User: The target is a STAS/SEC14 domain-containing protein from Reichenbachiellaceae.

Target sequence: MSISQITHQGKRIIFVDYSQCKNKKEMIDVVSQVADYLLALPDPHLLLLFDYTNAHGSTEFMNAAKAAREKILQSKTTKSAALGITGIKKILLNGYNAVSGEAKMKPFDNKEAALAYLLSAE

Starting binder: SIVKEVAKLAKKARGNDEKALKVMKEIIKKLKKYFSKKRKYTKKDDEEIESSALFYYGIAFLLGLFLKN

The two are predicted to dock like this:
Amino acid sequence: MSISQITHQGKRIIFVDYSQCKNKKEMIDVVSQVADYLLALPDPHLLLLFDYTNAHGSTEFMNAAKAAREKILQSKTTKSAALGITGIKKILLNGYNAVSGEAKMKPFDNKEAALAYLLSAE
Amino acid sequence: SIVKEVAKLAKKARGNDEKALKVMKEIIKKLKKYFSKKRKYTKKDDEEIESSALFYYGIAFLLGLFLKN
Repeated sequence: MSISQITHQGKRIIFVDYSQCKNKKEMIDVVSQVADYLLALPDPHLLLLFDYTNAHGSTEFMNAAKAAREKILQSKTTKSAALGITGIKKILLNGYNAVSGEAKMKPFDNKEAALAYLLSAE
Repeated sequence: SIVKEVAKLAKKARGNDEKALKVMKEIIKKLKKYFSKKRKYTKKDDEEIESSALFYYGIAFLLGLFLKN
């Protein structure tokens, strides 16, 4: 399942795994479900882990993500870590993080480092 | 640097979804220009840039990276 939960040191982390998506349609299917999944959780602050390995972008994905955001923004806050950020994605992520003054989504080379970050006070 | 140029453009997108779409197109154009100077630039590189930018913008919208909170 592309959206799942990890219990790490007593904390709930939501894992959104795009790495198994074979095409643009599967990417859109995952993102179209993410808002309802997150809103169903009782947590007001969500710890999110994304795996972007080989992720497939499209205008349809962008529009679906915007729609998901509109559902989430009113009730949840997030802290995010990302796996599989290489090349172009790393340039984009570093550029956007510099704008915020704080990292909204921080890239990691491995899952253990990402999980430690999500539980940290940062 | 290319990271600094992306950051400048992303800052223009804050607070407005219509600006975010326009800025995304500008970032794609700059990345294509940046990578087009490489010896082995191909149509596959264009597709990779577009796919990565559209994917990342989708996630940025989801996480509210373009909104003032």

All complexes here are modelled, so structures and binding outcomes are predictions rather than measurements.

Binder Y56, in helix 3, rests against target L92, L93 and Y96. Would Y56I be expected to raise or lower binding relative to the start?

Expert: Raise it, most likely, so this variant becomes the incumbent. I56 keeps those contacts and adds target K89. A compact, branched side chain may fit this largely hydrophobic patch better than a phenol ring.

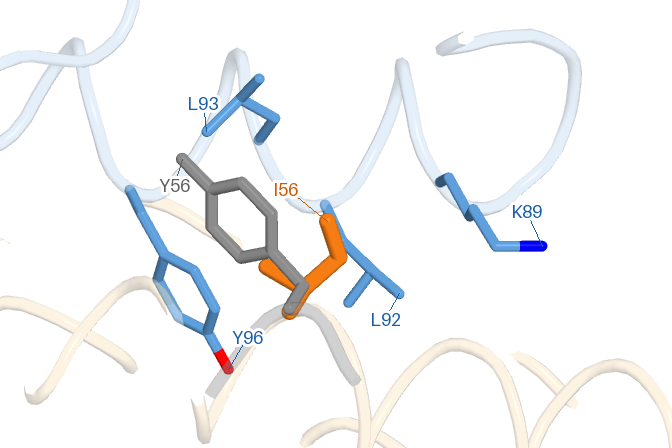
Y56I with target K89, L92, L93 and Y96, showing the old side chain in gray, the new in orange and target residues in blue. Each close-up shows one of several predicted models, with close polar atoms joined by dashes; the description keeps to bonds found in a majority of the models.

User: Binder I56 now occupies that patch, while G58 grazes target F61, M62 and A65. How is the variant with I56T and G58K predicted to bind?

Expert: Far more weakly than the incumbent, with no reliable modelled pose. Threonine sheds hydrophobic surface and lysine may crowd the target, but their effects cannot be separated.

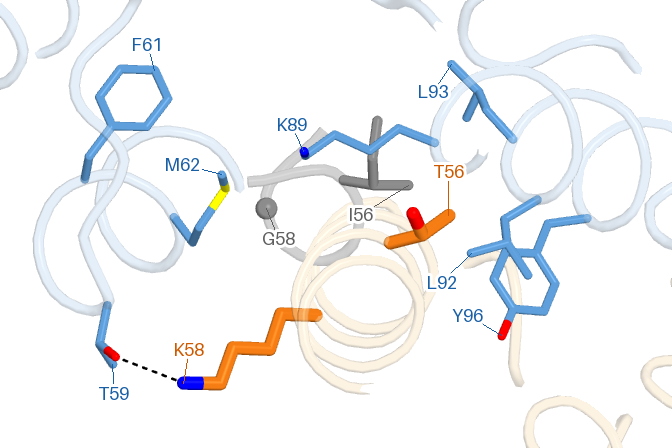
I56T and G58K with target F61, M62, K89, L92, L93 and Y96.

User: Before I order I56K, replacing the isoleucine against target K89, L92, L93 and Y96, is it expected to hurt?

Expert: Yes, predicted binding suffers badly, and no dependable complex emerges. Burying a charge among leucines, near target K89, is probably too costly. I56 stays.

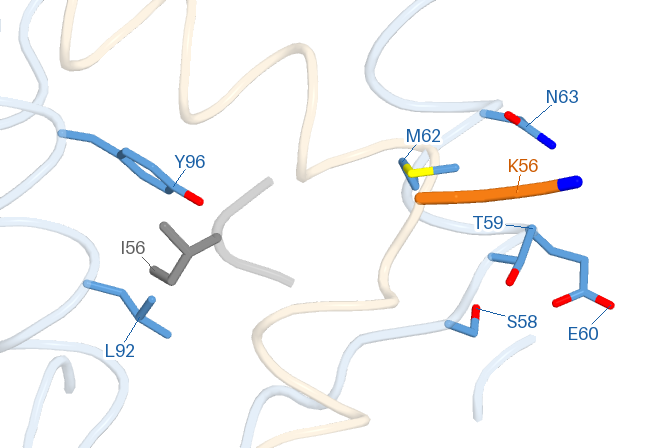
I56K laid onto the earlier design's pose, with target S58, T59, E60, M62, L92 and Y96.

User: Binder A53, in helix 3, only brushes target L92. True or false: A53F would outperform the incumbent in predicted binding.

Expert: False, it is predicted to underperform. F53 does press against L92, and binder A10 picks up target V99, so the contacts do not explain the loss. The ring may be too bulky here.

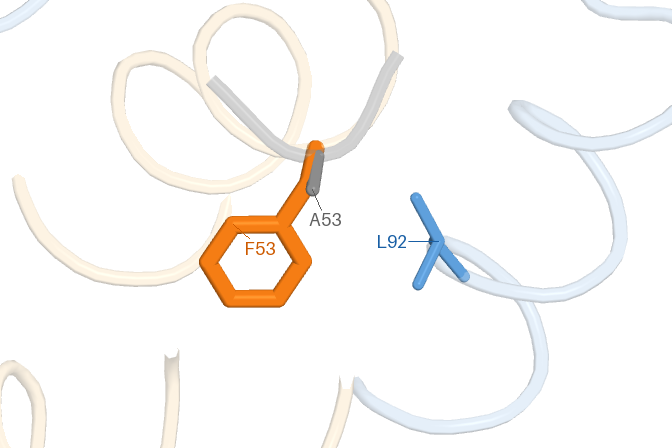
A53F with target L92.

User: Binder S51, also in helix 3, hydrogen-bonds to the backbone of target G57 through both its backbone and side chain. Is predicted binding lower or higher after S51F?

Expert: Neither; it is computed to be essentially the same, and the incumbent stays. F51 retains the bond between backbones and trades the hydroxyl's bond for contact with target H56. Elsewhere, binder E48 gains a hydrogen bond to that histidine, while binder I56 loses target L93. Gains and losses plausibly cancel.

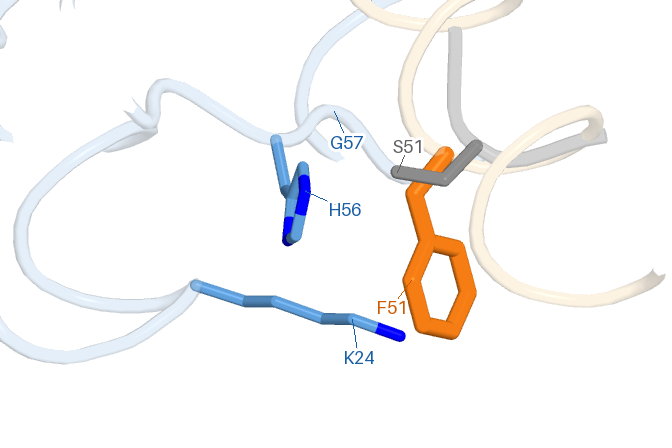
S51F with target K24, H56 and G57.

User: Binder D17, in helix 2, forms a salt bridge with target K66. F55, in helix 3, sits among target M27, Y52, A55, H56, F61 and K89. Claim: D17E with F55L improves predicted binding. Agree or disagree?

Expert: Agree, it is predicted to bind better, and both mutations join the incumbent. E17 bridges to target K66 and R69, despite the like charge of E70 nearby. L55 gives up target M27, adds G57 and keeps the rest. Glutamate's longer reach or leucine's fit could be responsible; neither is isolated.

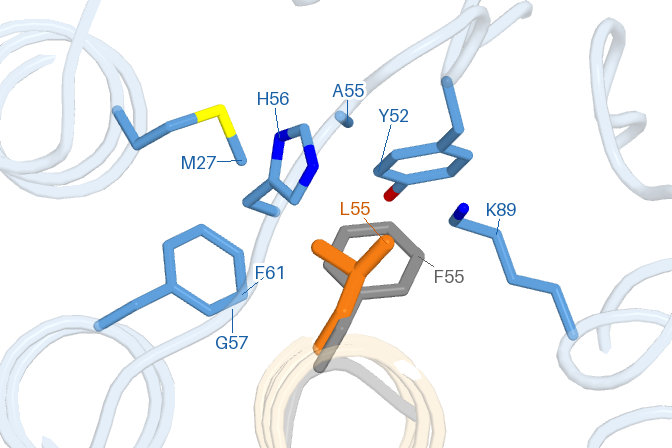
F55L with target M27, Y52, A55, H56, G57, F61 and K89.

User: Binder V3, in helix 1, touches target I91 and N94, while the binder's loop residue K68 has no lasting target contact. Would V3L with K68R be expected to raise or lower binding?

Expert: Lower it, most likely. L3 keeps I91 but loses N94, binder V6 loses target G95, and R68 remains unengaged. The longer leucine may nudge helix 1 away, though K68R could also contribute.

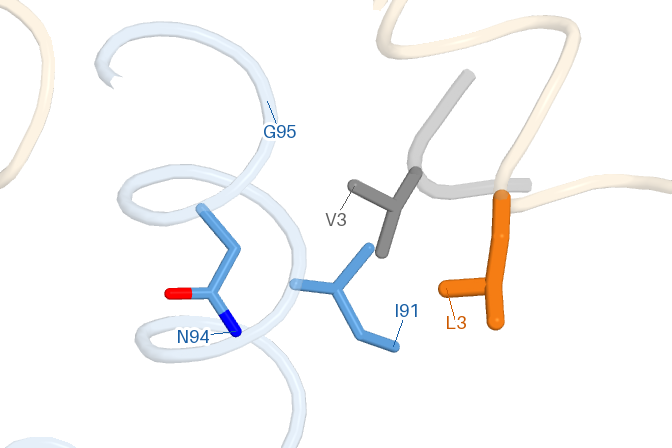
V3L with target I91, N94 and G95.

User: Binder A10, in helix 1, meets target Y96, and L63, in helix 3, meets target M105. Describe the predicted binding with A10E and L63F.

Expert: It is modelled as weaker than the incumbent's. E10 contacts target G95 and Y96 and hydrogen-bonds to the latter's backbone, but F63 leaves M105 and merely skims target R69. Either that lost packing or the cost of partly burying glutamate could explain it.

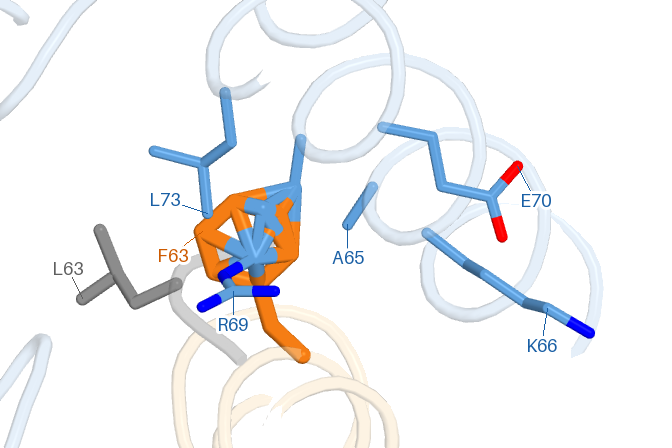
L63F, with the old binder laid onto the new pose, near target A65, K66, R69, E70 and L73.

User: Binder A10 still touches target Y96, and G58 lightly meets target F61, M62 and A65. Before I order A10F with G58Y, is the pair expected to hurt?

Expert: Yes, predicted binding suffers. F10 lies against target G95 and Y96, and Y58 against target A65. Other contacts shift: binder V3 loses target I91, and binder F61 loses target M62. The added bulk seems to reseat the binder, but this variant alone cannot show which ring is responsible.

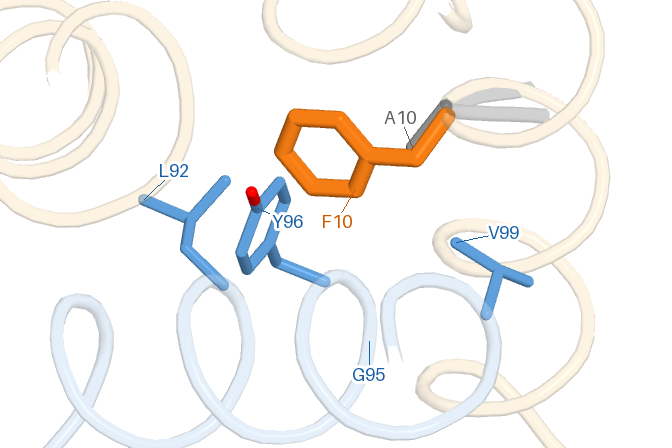
A10F, with the old binder laid onto the new pose, near target L92, G95, Y96 and V99.

User: Binder L31, in helix 2, leans on target L92. True or false: L31P would beat the incumbent in predicted binding.

Expert: False, it is predicted to fall far behind, without a trustworthy pose. Proline lacks the backbone hydrogen-bond donor a helix needs and probably disrupts helix 2.

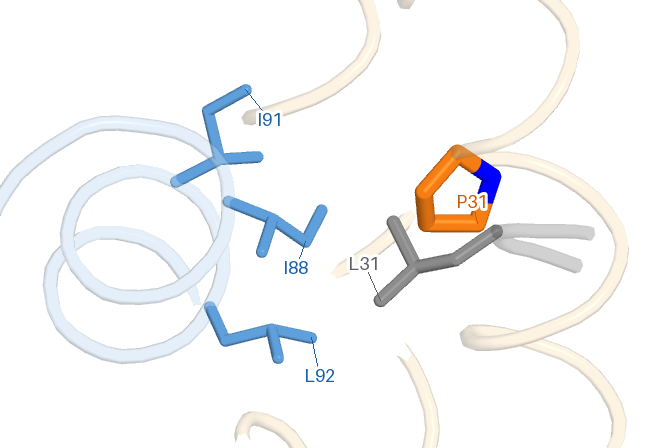
L31P with target I88, I91 and L92.

User: Binder I27, in the same helix, makes only glancing contact with target L92 and Y96. Is predicted binding lower or higher after I27F?

Expert: Much lower in the prediction. F27 engages both residues more fully, but binder V3 loses target I91. The ring may act as a wedge where space is limited, disturbing the neighboring helix.

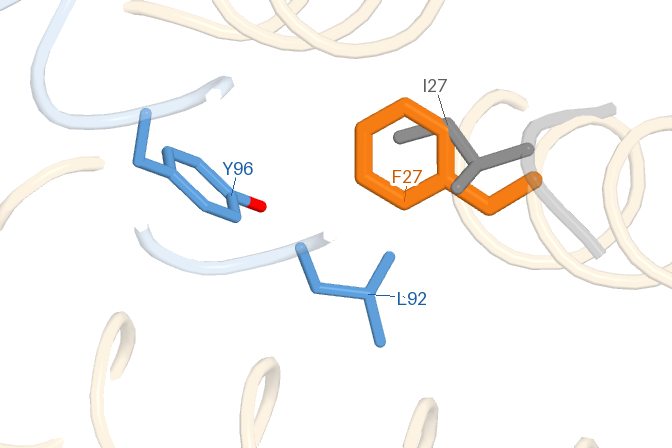
I27F with target L92 and Y96.

User: Claim: I27E, at that same light contact with target L92 and Y96, is predicted to beat the incumbent. Agree or disagree?

Expert: Disagree; it is expected to bind worse, though the drop is smaller than with I27F. E27 only grazes L92. Some contacts appear, including binder V23 with target V99, but binder I2 and V3 let go of target I91, and V3 also loses target N94. Isoleucine probably supports the binder's helix packing in a way neither a charge nor a ring reproduces.

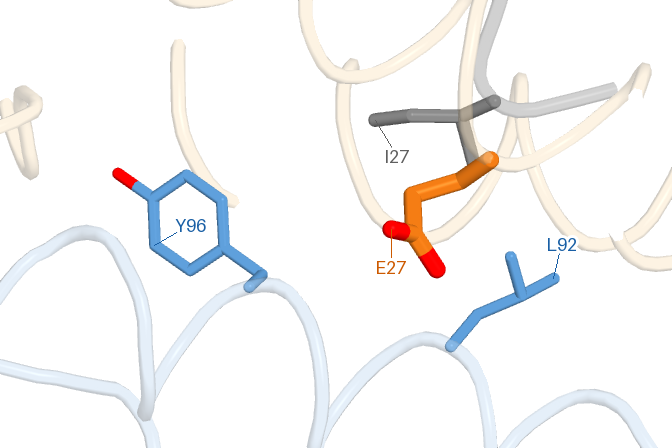
I27E with target L92 and Y96.

User: Binder F35, in helix 2, covers target I88 and I91, and L55 nestles among target Y52, A55, H56, G57, F61 and K89. Would F35M with L55K be expected to raise or lower binding?

Expert: Lower it sharply, most likely; the model finds no convincing pose. Lysine in a largely nonpolar pocket beside target K89 is a plausible cause, although losing the F35 ring may matter too.

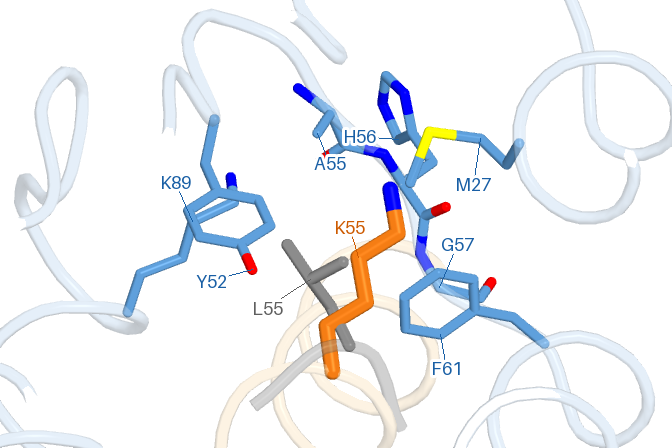
L55K laid onto the earlier design's pose, with target Y52, A55, H56, G57, F61 and K89.

User: Back to binder L31, which contacts target L92. How does L31Y compare with the incumbent in predicted binding?

Expert: It is computed to bind far more weakly. Y31 meets target I88 instead of L92, and binder F35 loses target I91. Together with L31P, this suggests the position needs a helix-friendly side chain of about leucine's size.

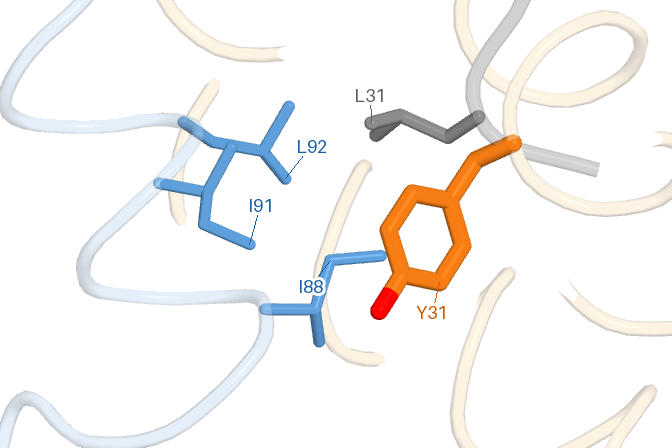
L31Y with target I88, I91 and L92.

User: Binder V6, in helix 1, touches target L92 and G95, while L21, in helix 2, has no persistent target contact. Before I order V6P with L21F, is it expected to hurt?

Expert: Yes, predicted binding suffers greatly. F21 reaches target M62, but P6 holds no stable contact, binder V3 loses target N94, and binder F35 loses target I91. Proline probably distorts helix 1, though its effect is not separated from that of L21F.

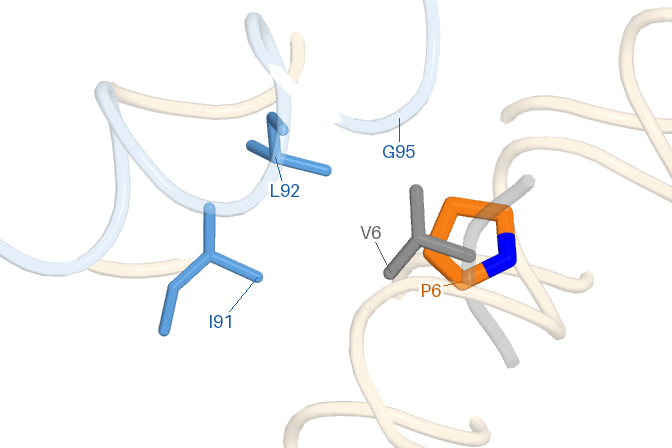
V6P with target I91, L92 and G95.

User: Binder A10 rests on target Y96. True or false: A10F alone would outperform the incumbent in predicted binding.

Expert: True, it is predicted to win by a wide margin and becomes the incumbent. F10 spreads over target G95 and Y96, where glycine's lack of a side chain probably leaves room for a ring. Binder A60 gains target Y96 as I56 loses it, binder L54 gains target M62, and a backbone hydrogen bond to target R69 passes from binder F61 to L62. The result points to G58Y as the liability in the earlier pairing.

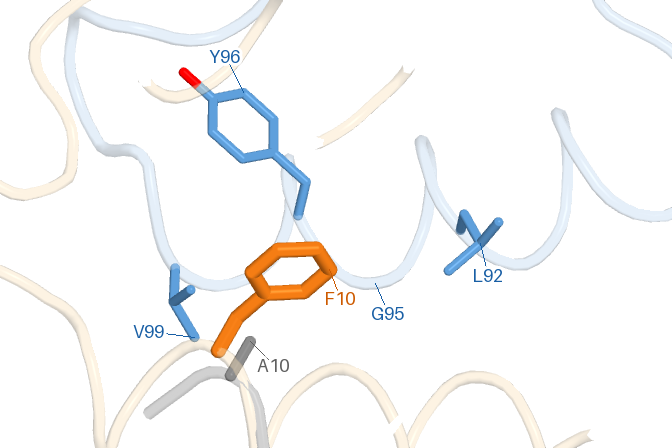
A10F with target L92, G95, Y96 and V99.

User: Which design is best overall?

Expert: The one carrying A10F, D17E, F55L and Y56I. It is predicted to bind far better than the start, with a confidently modelled interface.

Final binder: SIVKEVAKLFKKARGNEEKALKVMKEIIKKLKKYFSKKRKYTKKDDEEIESSALLIYGIAFLLGLFLKN

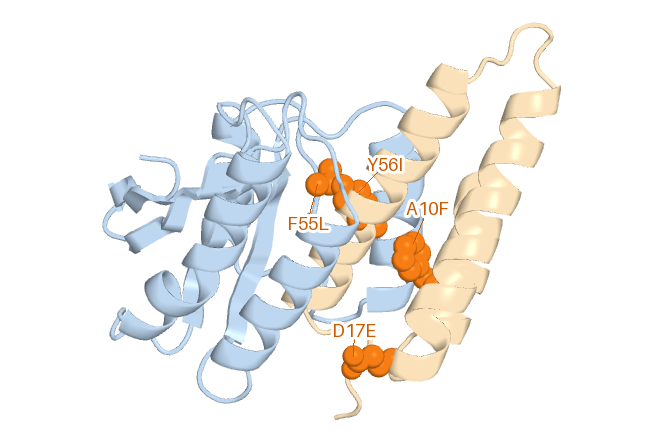
The final complex, with the target in pale blue, the binder in pale orange and side chains that differ from the start as orange spheres.

User: What does this target want from a binder?

Expert: The predictions favor well-sized hydrophobic side chains along the target helix bearing I88, I91, L92, G95 and Y96. Binder I2, V3, V6, L31 and F35 line it, and the clearest gains come from an aromatic ring at position 10 and isoleucine at 56.

Beside that helix, they favor a nonpolar residue at binder position 55, against target Y52 and F61, and an acidic one at 17, reaching target K66, although L55 and E17 are supported only as a pair. Binder L63 covers target M105. Binder position 51 holds target G57 through its backbone and tolerates either serine or phenylalanine.

They disfavor lysine at binder position 56, glutamate at 27, proline at 31 and the aromatic replacements at 27, 31, 53 and 58. Paired mutations also cast doubt on lysine at 55 or 58 and proline at 6. Extra contact alone does not ensure better predicted binding: added bulk appears to pay only where there is room for it.